Client: A tryptophan, the bulkiest of side chains, sits in a loop near the end of my target, the eye lens protein beta-crystallin B2.

The target sequence: MASDHQTQAGKPQSLNPKIIIFEQENFQGHSHELNGPCPNLKETGVEKAGSVLVQAGPWVGYQYPGYRGLQYLLEKGDYKDSSDFGAPHPQVQSVRRIRDMQWHQRGAFHPSN

The starting minibinder: SELEAEKARVEAEVYKKFPLSPEIIALGKSPEGRKRLRIMLTPFLNAASERFPALREPIADFLYHYYMRIVEIAAQQ

This is the structural model for those sequences.
Amino acid sequence: MASDHQTQAGKPQSLNPKIIIFEQENFQGHSHELNGPCPNLKETGVEKAGSVLVQAGPWVGYQYPGYRGLQYLLEKGDYKDSSDFGAPHPQVQSVRRIRDMQWHQRGAFHPSN
Amino acid sequence: SELEAEKARVEAEVYKKFPLSPEIIALGKSPEGRKRLRIMLTPFLNAASERFPALREPIADFLYHYYMRIVEIAAQQ
Repeated sequence: MASDHQTQAGKPQSLNPKIIIFEQENFQGHSHELNGPCPNLKETGVEKAGSVLVQAGPWVGYQYPGYRGLQYLLEKGDYKDSSDFGAPHPQVQSVRRIRDMQWHQRGAFHPSN
Repeated sequence: SELEAEKARVEAEVYKKFPLSPEIIALGKSPEGRKRLRIMLTPFLNAASERFPALREPIADFLYHYYMRIVEIAAQQ
């Protein structure tokens, strides 16, 4: 029954896009799909984060390439414009995932020496 | 150390402003509330990272897990 794609399956591979970045608000315009870190979104042809769909998080979005500038928490969800992730402008030019910690019972994080 | 003190300061401030109270837990119950909560946490992420770049990942991990704690508790109600 399932027609897996080598040529024309109806769905993406098991590595579903984890984050989709659209250049315009409301999920419009050109988009770029990512499964891993992107140190420079300008190279993808999508230079602005007008809207963002996070299908599997968490990510941190950064104002400038190279994970620099203001940071924004991008958990699973729909962000119709930059105000939805707390950015005054749609300037997000790098993204990477937050490593998940092995525990969640404590609610606090303490770096090792 | 300076890093440990700043991290603890951020954690304490987050616990104070976002206690696991009925009001805060209620934010975790809807997509709109969860989005609002994430936005309200963003200043803590940026302030600590700006002063101490080494805290960038530890603070992000802390904030994400605390946010998820709120969401998990909200889902149980």

Where do the two meet?

Consultant: Binder helix 3 lies along target Leu70, Gln71 and Tyr72, reaching Asp84 and Phe85. Helix 4 meets target Tyr62, Glu75 and Ile98, while helix 1 touches target Phe109. Every structure here, and every gain, loss or tie, is a computational estimate rather than a measurement.

Client: Call the best design so far the parent. What happens with Ile39Gln, Leu45Gln and His65Leu together?

Consultant: Binder Ile39 rests against target Phe85 and Gly86, Leu45 against target Gln71 and Tyr72, and His65 has no regular partner. The design ranks far lower, with no reliable pose. Making two hydrophobic contacts polar is a plausible cause, though the mutations cannot be separated.

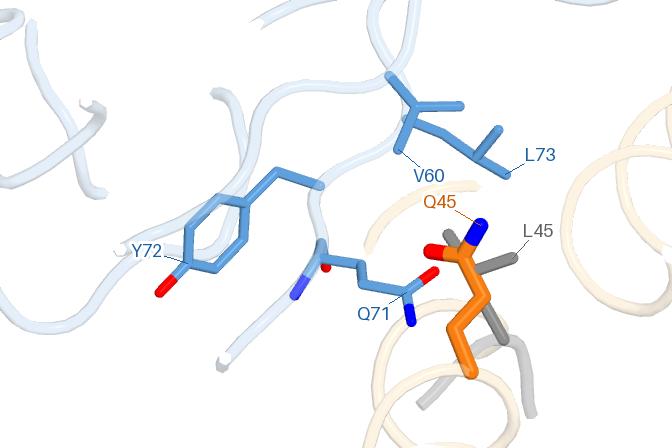
Leu45Gln, with the old side chain gray, the new one orange, and target Val60, Gln71, Tyr72 and Leu73 blue. Only one of the repeated predictions is pictured each time, with dashes for its possible hydrogen bonds; a bond that most other predictions lack is treated as absent in the text.

Client: What about Arg56Leu?

Consultant: Binder Arg56 touches target Tyr62 and Gln71, close to the target's like-charged Arg96. Leucine is predicted to weaken binding greatly, leaving no dependable complex. Arginine's reach and polar tip apparently outweigh any repulsion.

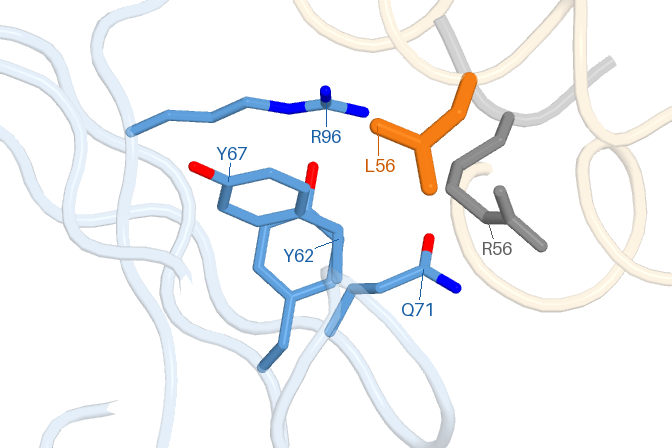
Arg56Leu beside target Tyr62, Gln71 and Arg96.

Client: And Leu45Tyr?

Consultant: This replaces the leucine against target Gln71 and Tyr72, and is computed to be strongly unfavorable. No convincing pose emerges, perhaps because the ring is too large for the space.

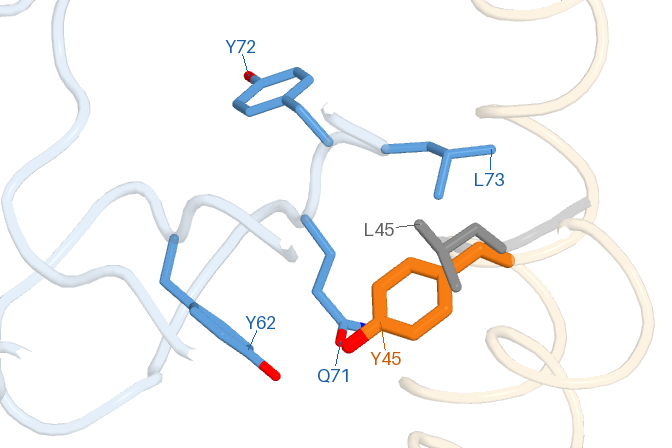
Leu45Tyr laid onto the parent's pose, near target Gln71, Tyr72 and Leu73.

Client: How does Phe62Tyr fare?

Consultant: Binder Phe62 has no consistent target contact. The design is predicted to bind much more tightly and becomes the parent. The binder shifts, bringing its Tyr62, Lys7 and Glu11 against target Trp103, while several contacts with target Gln71 disappear. The gain may come from this new cluster around the tryptophan.

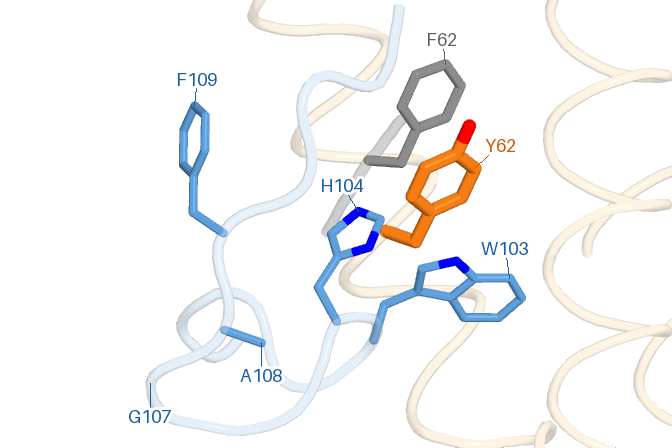
Phe62Tyr near target Trp103, His104 and Phe109.

Client: Suppose we add Glu11Tyr, Asn46Gln and His65Gln?

Consultant: Binder Glu11 hydrogen-bonds to target Trp103, Asn46 bonds to the backbone of target Gln71, and His65 now touches target Met101. The combination ranks far lower and cannot be placed reliably. Disrupted hydrogen bonds could be responsible, but no single mutation can be blamed.

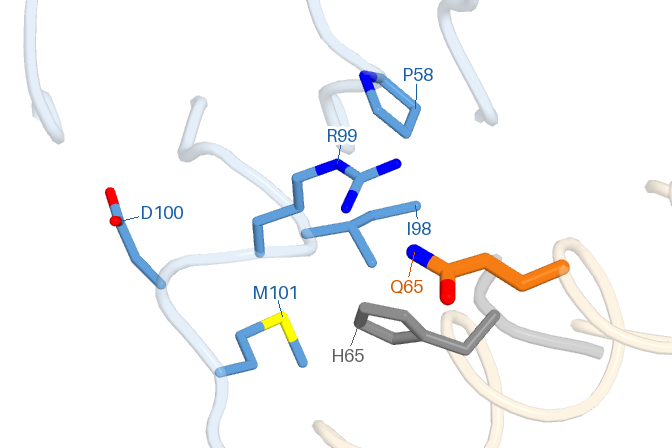
His65Gln near target Ile98, Arg99 and Met101.

Client: What does Arg38Lys do?

Consultant: Binder Arg38 lies against target Leu73 and Glu75, forming a salt bridge with the latter. Lysine is predicted to weaken binding. It keeps the bridge but loses the packing, and binder Tyr64 loses its hydrogen bond to target Glu75. Charge alone seems insufficient.

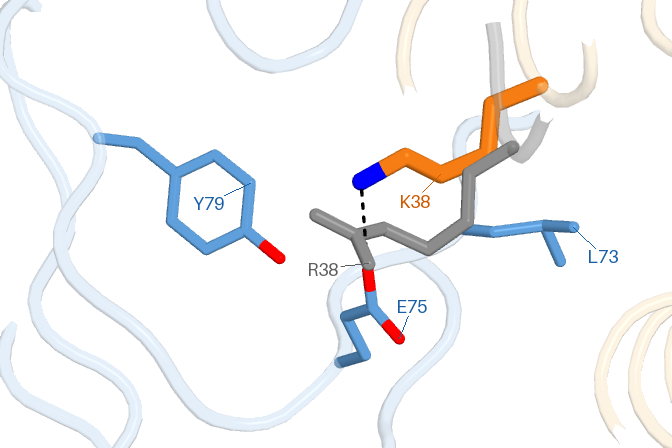
Arg38Lys with target Leu73, Glu75 and Tyr79.

Client: And Glu4Arg?

Consultant: Binder Glu4 only grazes target Gln105. The design ranks lower. Arginine brushes target Asn113, and the pose changes, taking binder Lys7 and Glu11 off target Trp103. That loss may be the cost, though the contacts don't explain the movement.

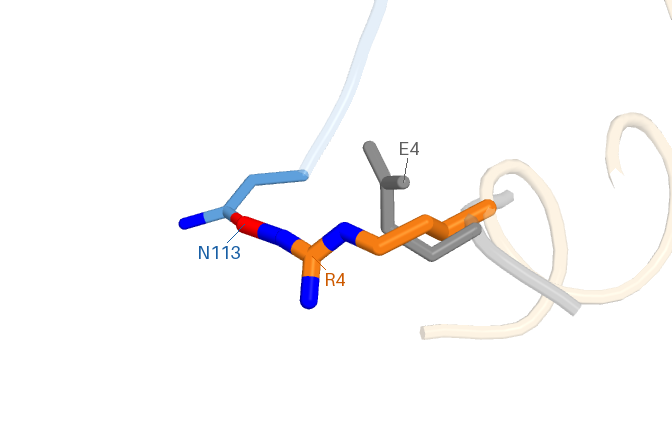
Glu4Arg near target Asn113, with the parent laid onto the new pose.

Client: What comes of His65Met?

Consultant: Binder His65 sits against target Met101. Methionine is computed to be highly unfavorable. It reaches target Trp103 in an altered pose, while binder Glu11 leaves that ring and binder Thr42 leaves target Tyr72. The new contact probably displaces more useful ones.

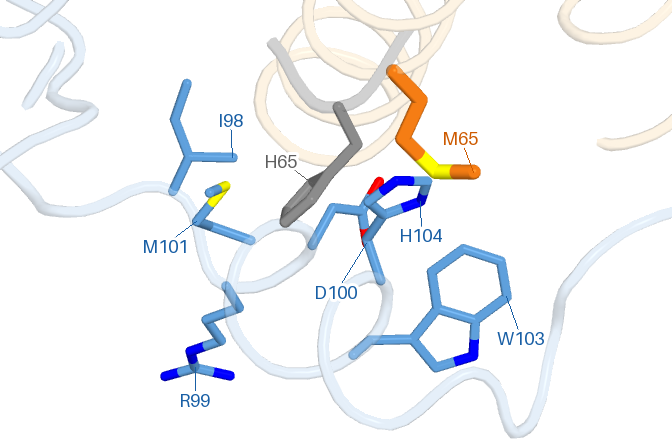
His65Met near target Met101 and Trp103.

Client: How about Leu55Ile, Arg56Val and Pro58Arg?

Consultant: Binder Leu55 and Pro58 both touch target Trp103, and Arg56 now hydrogen-bonds to the backbone of target Tyr67. This design is predicted to bind far more weakly. The binder moves, its Ile55 and Arg58 find no lasting partners, and its Val56 just skims target Gln71. Two anchoring regions seem to be damaged at once.

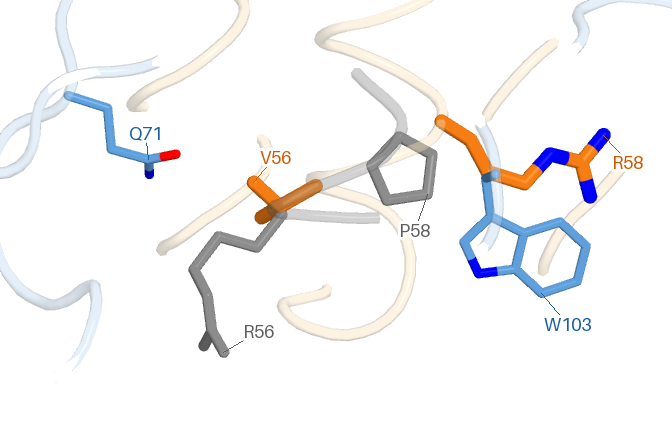
Arg56Val and Pro58Arg near target Gln71 and Trp103, with the parent laid onto the new pose.

Client: And Arg56Tyr alone?

Consultant: Besides its bond to target Tyr67, binder Arg56 lies along target Arg68. Tyrosine ranks far lower, with no trustworthy pose. A rigid ring presumably cannot reach the loop's backbone as arginine does.

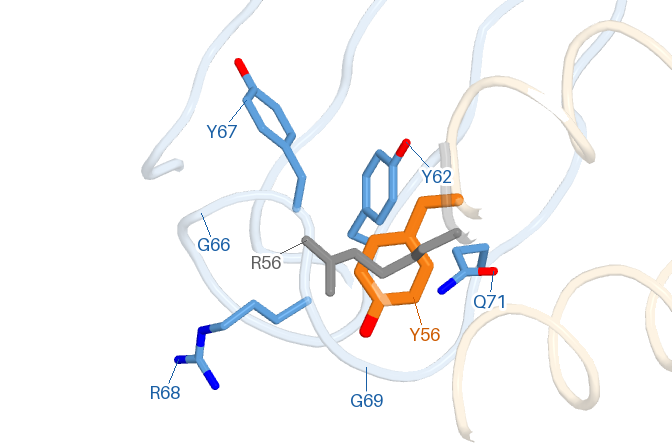
Arg56Tyr beside target Tyr67, Arg68 and Gly69.

Client: What is the effect of Asp61Gly?

Consultant: Binder Asp61 forms salt bridges with target Arg96 and Arg99. Predicted binding is essentially unchanged, so the parent stays. Glycine hardly reaches target Ile98 and Arg99, but binder Arg56 gains a bond to the backbone of target Gly69. Such adjustments may compensate, or the bridges may be worth little in this parent.

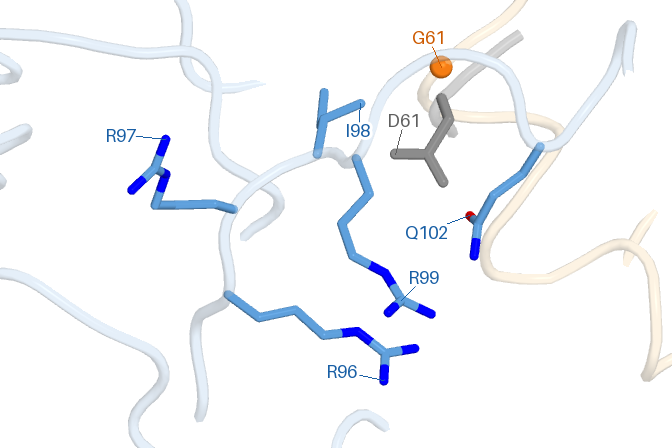
Asp61Gly near target Arg96, Ile98 and Arg99.

Client: And Asp61Leu?

Consultant: It removes the same salt bridges. The mutation is predicted to strengthen binding and is carried forward. Leucine settles against target Ile98 and Met101, and binder Ser49 regains a hydrogen bond to target Gln71. Hydrophobic packing likely supplies something glycine cannot.

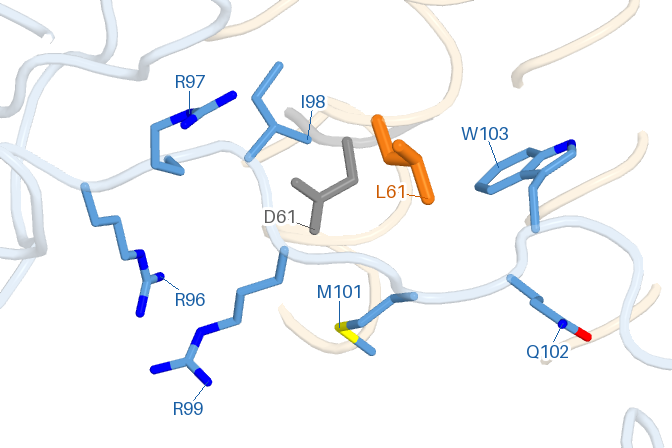
Asp61Leu among target Arg96, Ile98, Arg99 and Met101.

Client: How does Arg56Ser do in this parent?

Consultant: Here binder Arg56 bonds to the backbone of target Tyr67 and Gly69, and touches target Tyr62, Arg68 and Gln71. The design ranks lower. Serine hydrogen-bonds to target Gln71, but the binder shifts and its Lys7 and Val10 leave target Trp103. Serine looks too short to hold the loop.

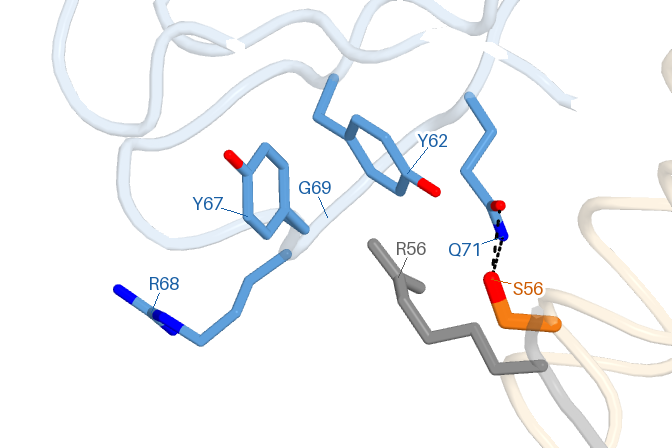
Arg56Ser with target Tyr67, Gly69 and Gln71.

Client: What about Leu41Phe?

Consultant: Binder Leu41 makes glancing contact with target Leu73. Phenylalanine is computed to be unfavorable. It finds no stable partner, and binder Glu57 loses its salt bridge to target Arg99. The local contacts offer no clear explanation.

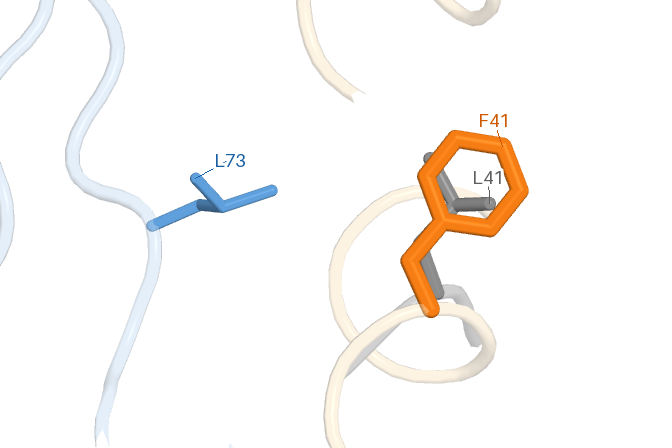
Leu41Phe beside target Leu73.

Client: What if Ile39Leu, Glu57Ser and Leu61Asp come together?

Consultant: Binder Ile39 now touches target Asp84 and Gly86, Glu57 pairs with target Arg96 and Arg99, and Leu61 covers target Ile98 and Met101. The design is predicted to bind more tightly and becomes the parent. Binder Leu39 meets target Phe85, Ser57 hydrogen-bonds to both arginines, and Asp61 restores its salt bridges. One acid plus a small polar neighbor may suit those arginines better than two acids, but no mutation can be credited alone.

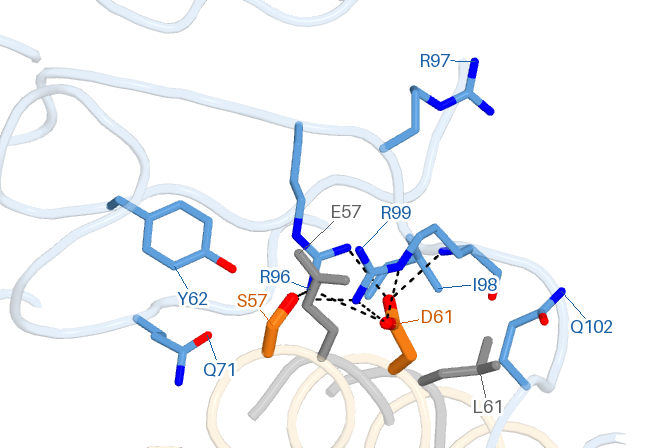
Leu61Asp and Glu57Ser near target Arg96 and Arg99.

Client: Where does Lys35Arg rank?

Consultant: Binder Lys35 makes a salt bridge with target Asp84. The design ranks about level with the parent, which is retained. Arginine only brushes target Asp78 and Asp84, suggesting that this bridge contributes little.

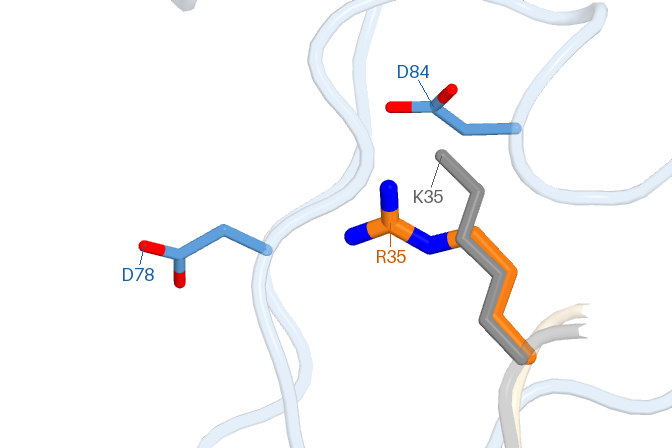
Lys35Arg near target Asp78 and Asp84.

Client: And Ile59Gly?

Consultant: Binder Ile59 leans on target Trp103. Removing its side chain is predicted to weaken binding. Glycine scarcely contacts target Gln71, and binder Pro58 also leaves the tryptophan. Lost packing and a more flexible helix could both contribute.

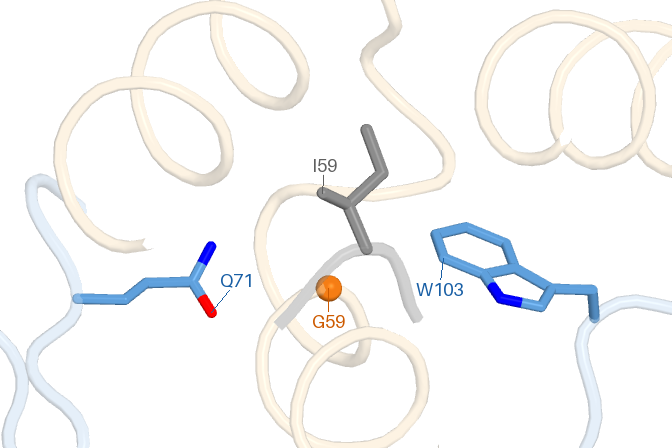
Ile59Gly with target Gln71 and Trp103.

Client: What does Tyr62Phe do now?

Consultant: Binder Tyr62 touches target Met101 and Trp103. The reversal is computed to be roughly neutral, and the parent keeps tyrosine. Phenylalanine still meets the tryptophan, so the hydroxyl seems dispensable here despite its large earlier effect. Other contacts may now hold the pose.

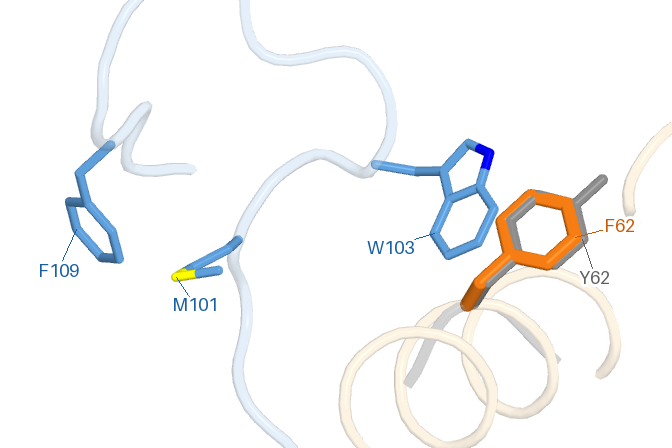
Tyr62Phe near target Met101, Trp103 and Phe109.

Client: And Tyr62Phe combined with Glu11Arg and Arg56Lys?

Consultant: Alongside those tyrosine contacts, binder Glu11 bonds to target Trp103 and His104, and Arg56 to the backbone of target Tyr67 and Gly69. The design is predicted to bind much more weakly. In a shifted pose, binder Arg11 and Phe62 lack steady partners, and Lys56 keeps only the bond to target Tyr67. Since Tyr62Phe alone is neutral, the other mutations are likelier causes, though all three may interact.

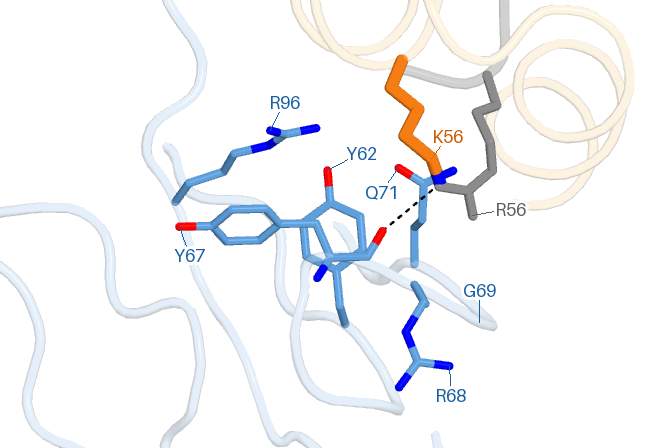
Arg56Lys beside target Tyr67, Gly69 and Gln71.

Client: Which design is best overall?

Consultant: The one carrying Ile39Leu, Glu57Ser and Phe62Tyr, with position 61 back at aspartate. It ranks far higher than the start, and its interface is predicted with confidence.

Its sequence: SELEAEKARVEAEVYKKFPLSPEIIALGKSPEGRKRLRLMLTPFLNAASERFPALRSPIADYLYHYYMRIVEIAAQQ

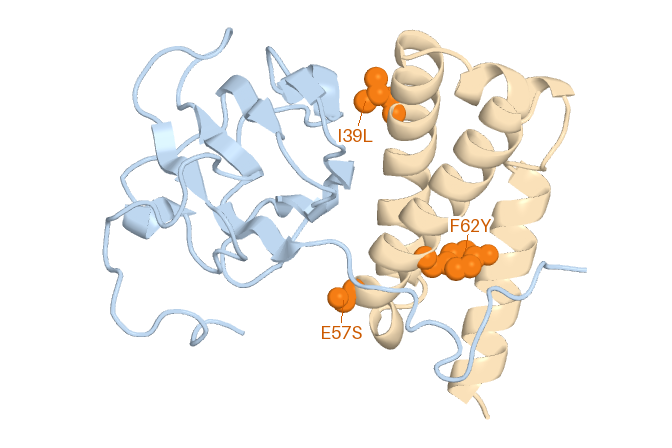
The final complex, with the target pale blue, the binder pale orange, and side chains that differ from the start as orange spheres.

Client: So what does this target want from a binder?

Consultant: The predictions favor surrounding target Trp103 with binder Lys7, Val10, Pro58, Ile59 and an aromatic ring at 62, plus a hydrogen bond from binder Glu11. They favor arginine at binder position 56, long enough to bond to the backbone of target Tyr67 and Gly69. Every design replacing it ranks lower.

On binder helix 3, they favor aliphatic side chains at 39 and 45, and arginine at 38 against target Glu75. Binder position 61 depends on its company: leucine can cover target Ile98 and Met101, while the best design pairs aspartate with binder Ser57 against target Arg96 and Arg99. Binder position 35 accepts lysine or arginine.

They argue against aromatic rings at binder positions 41 and 45, arginine at 4, glycine at 59 and methionine at 65. More broadly, they disfavor mutations that pull helix 1 away from the target's tryptophan, even when a new contact appears elsewhere.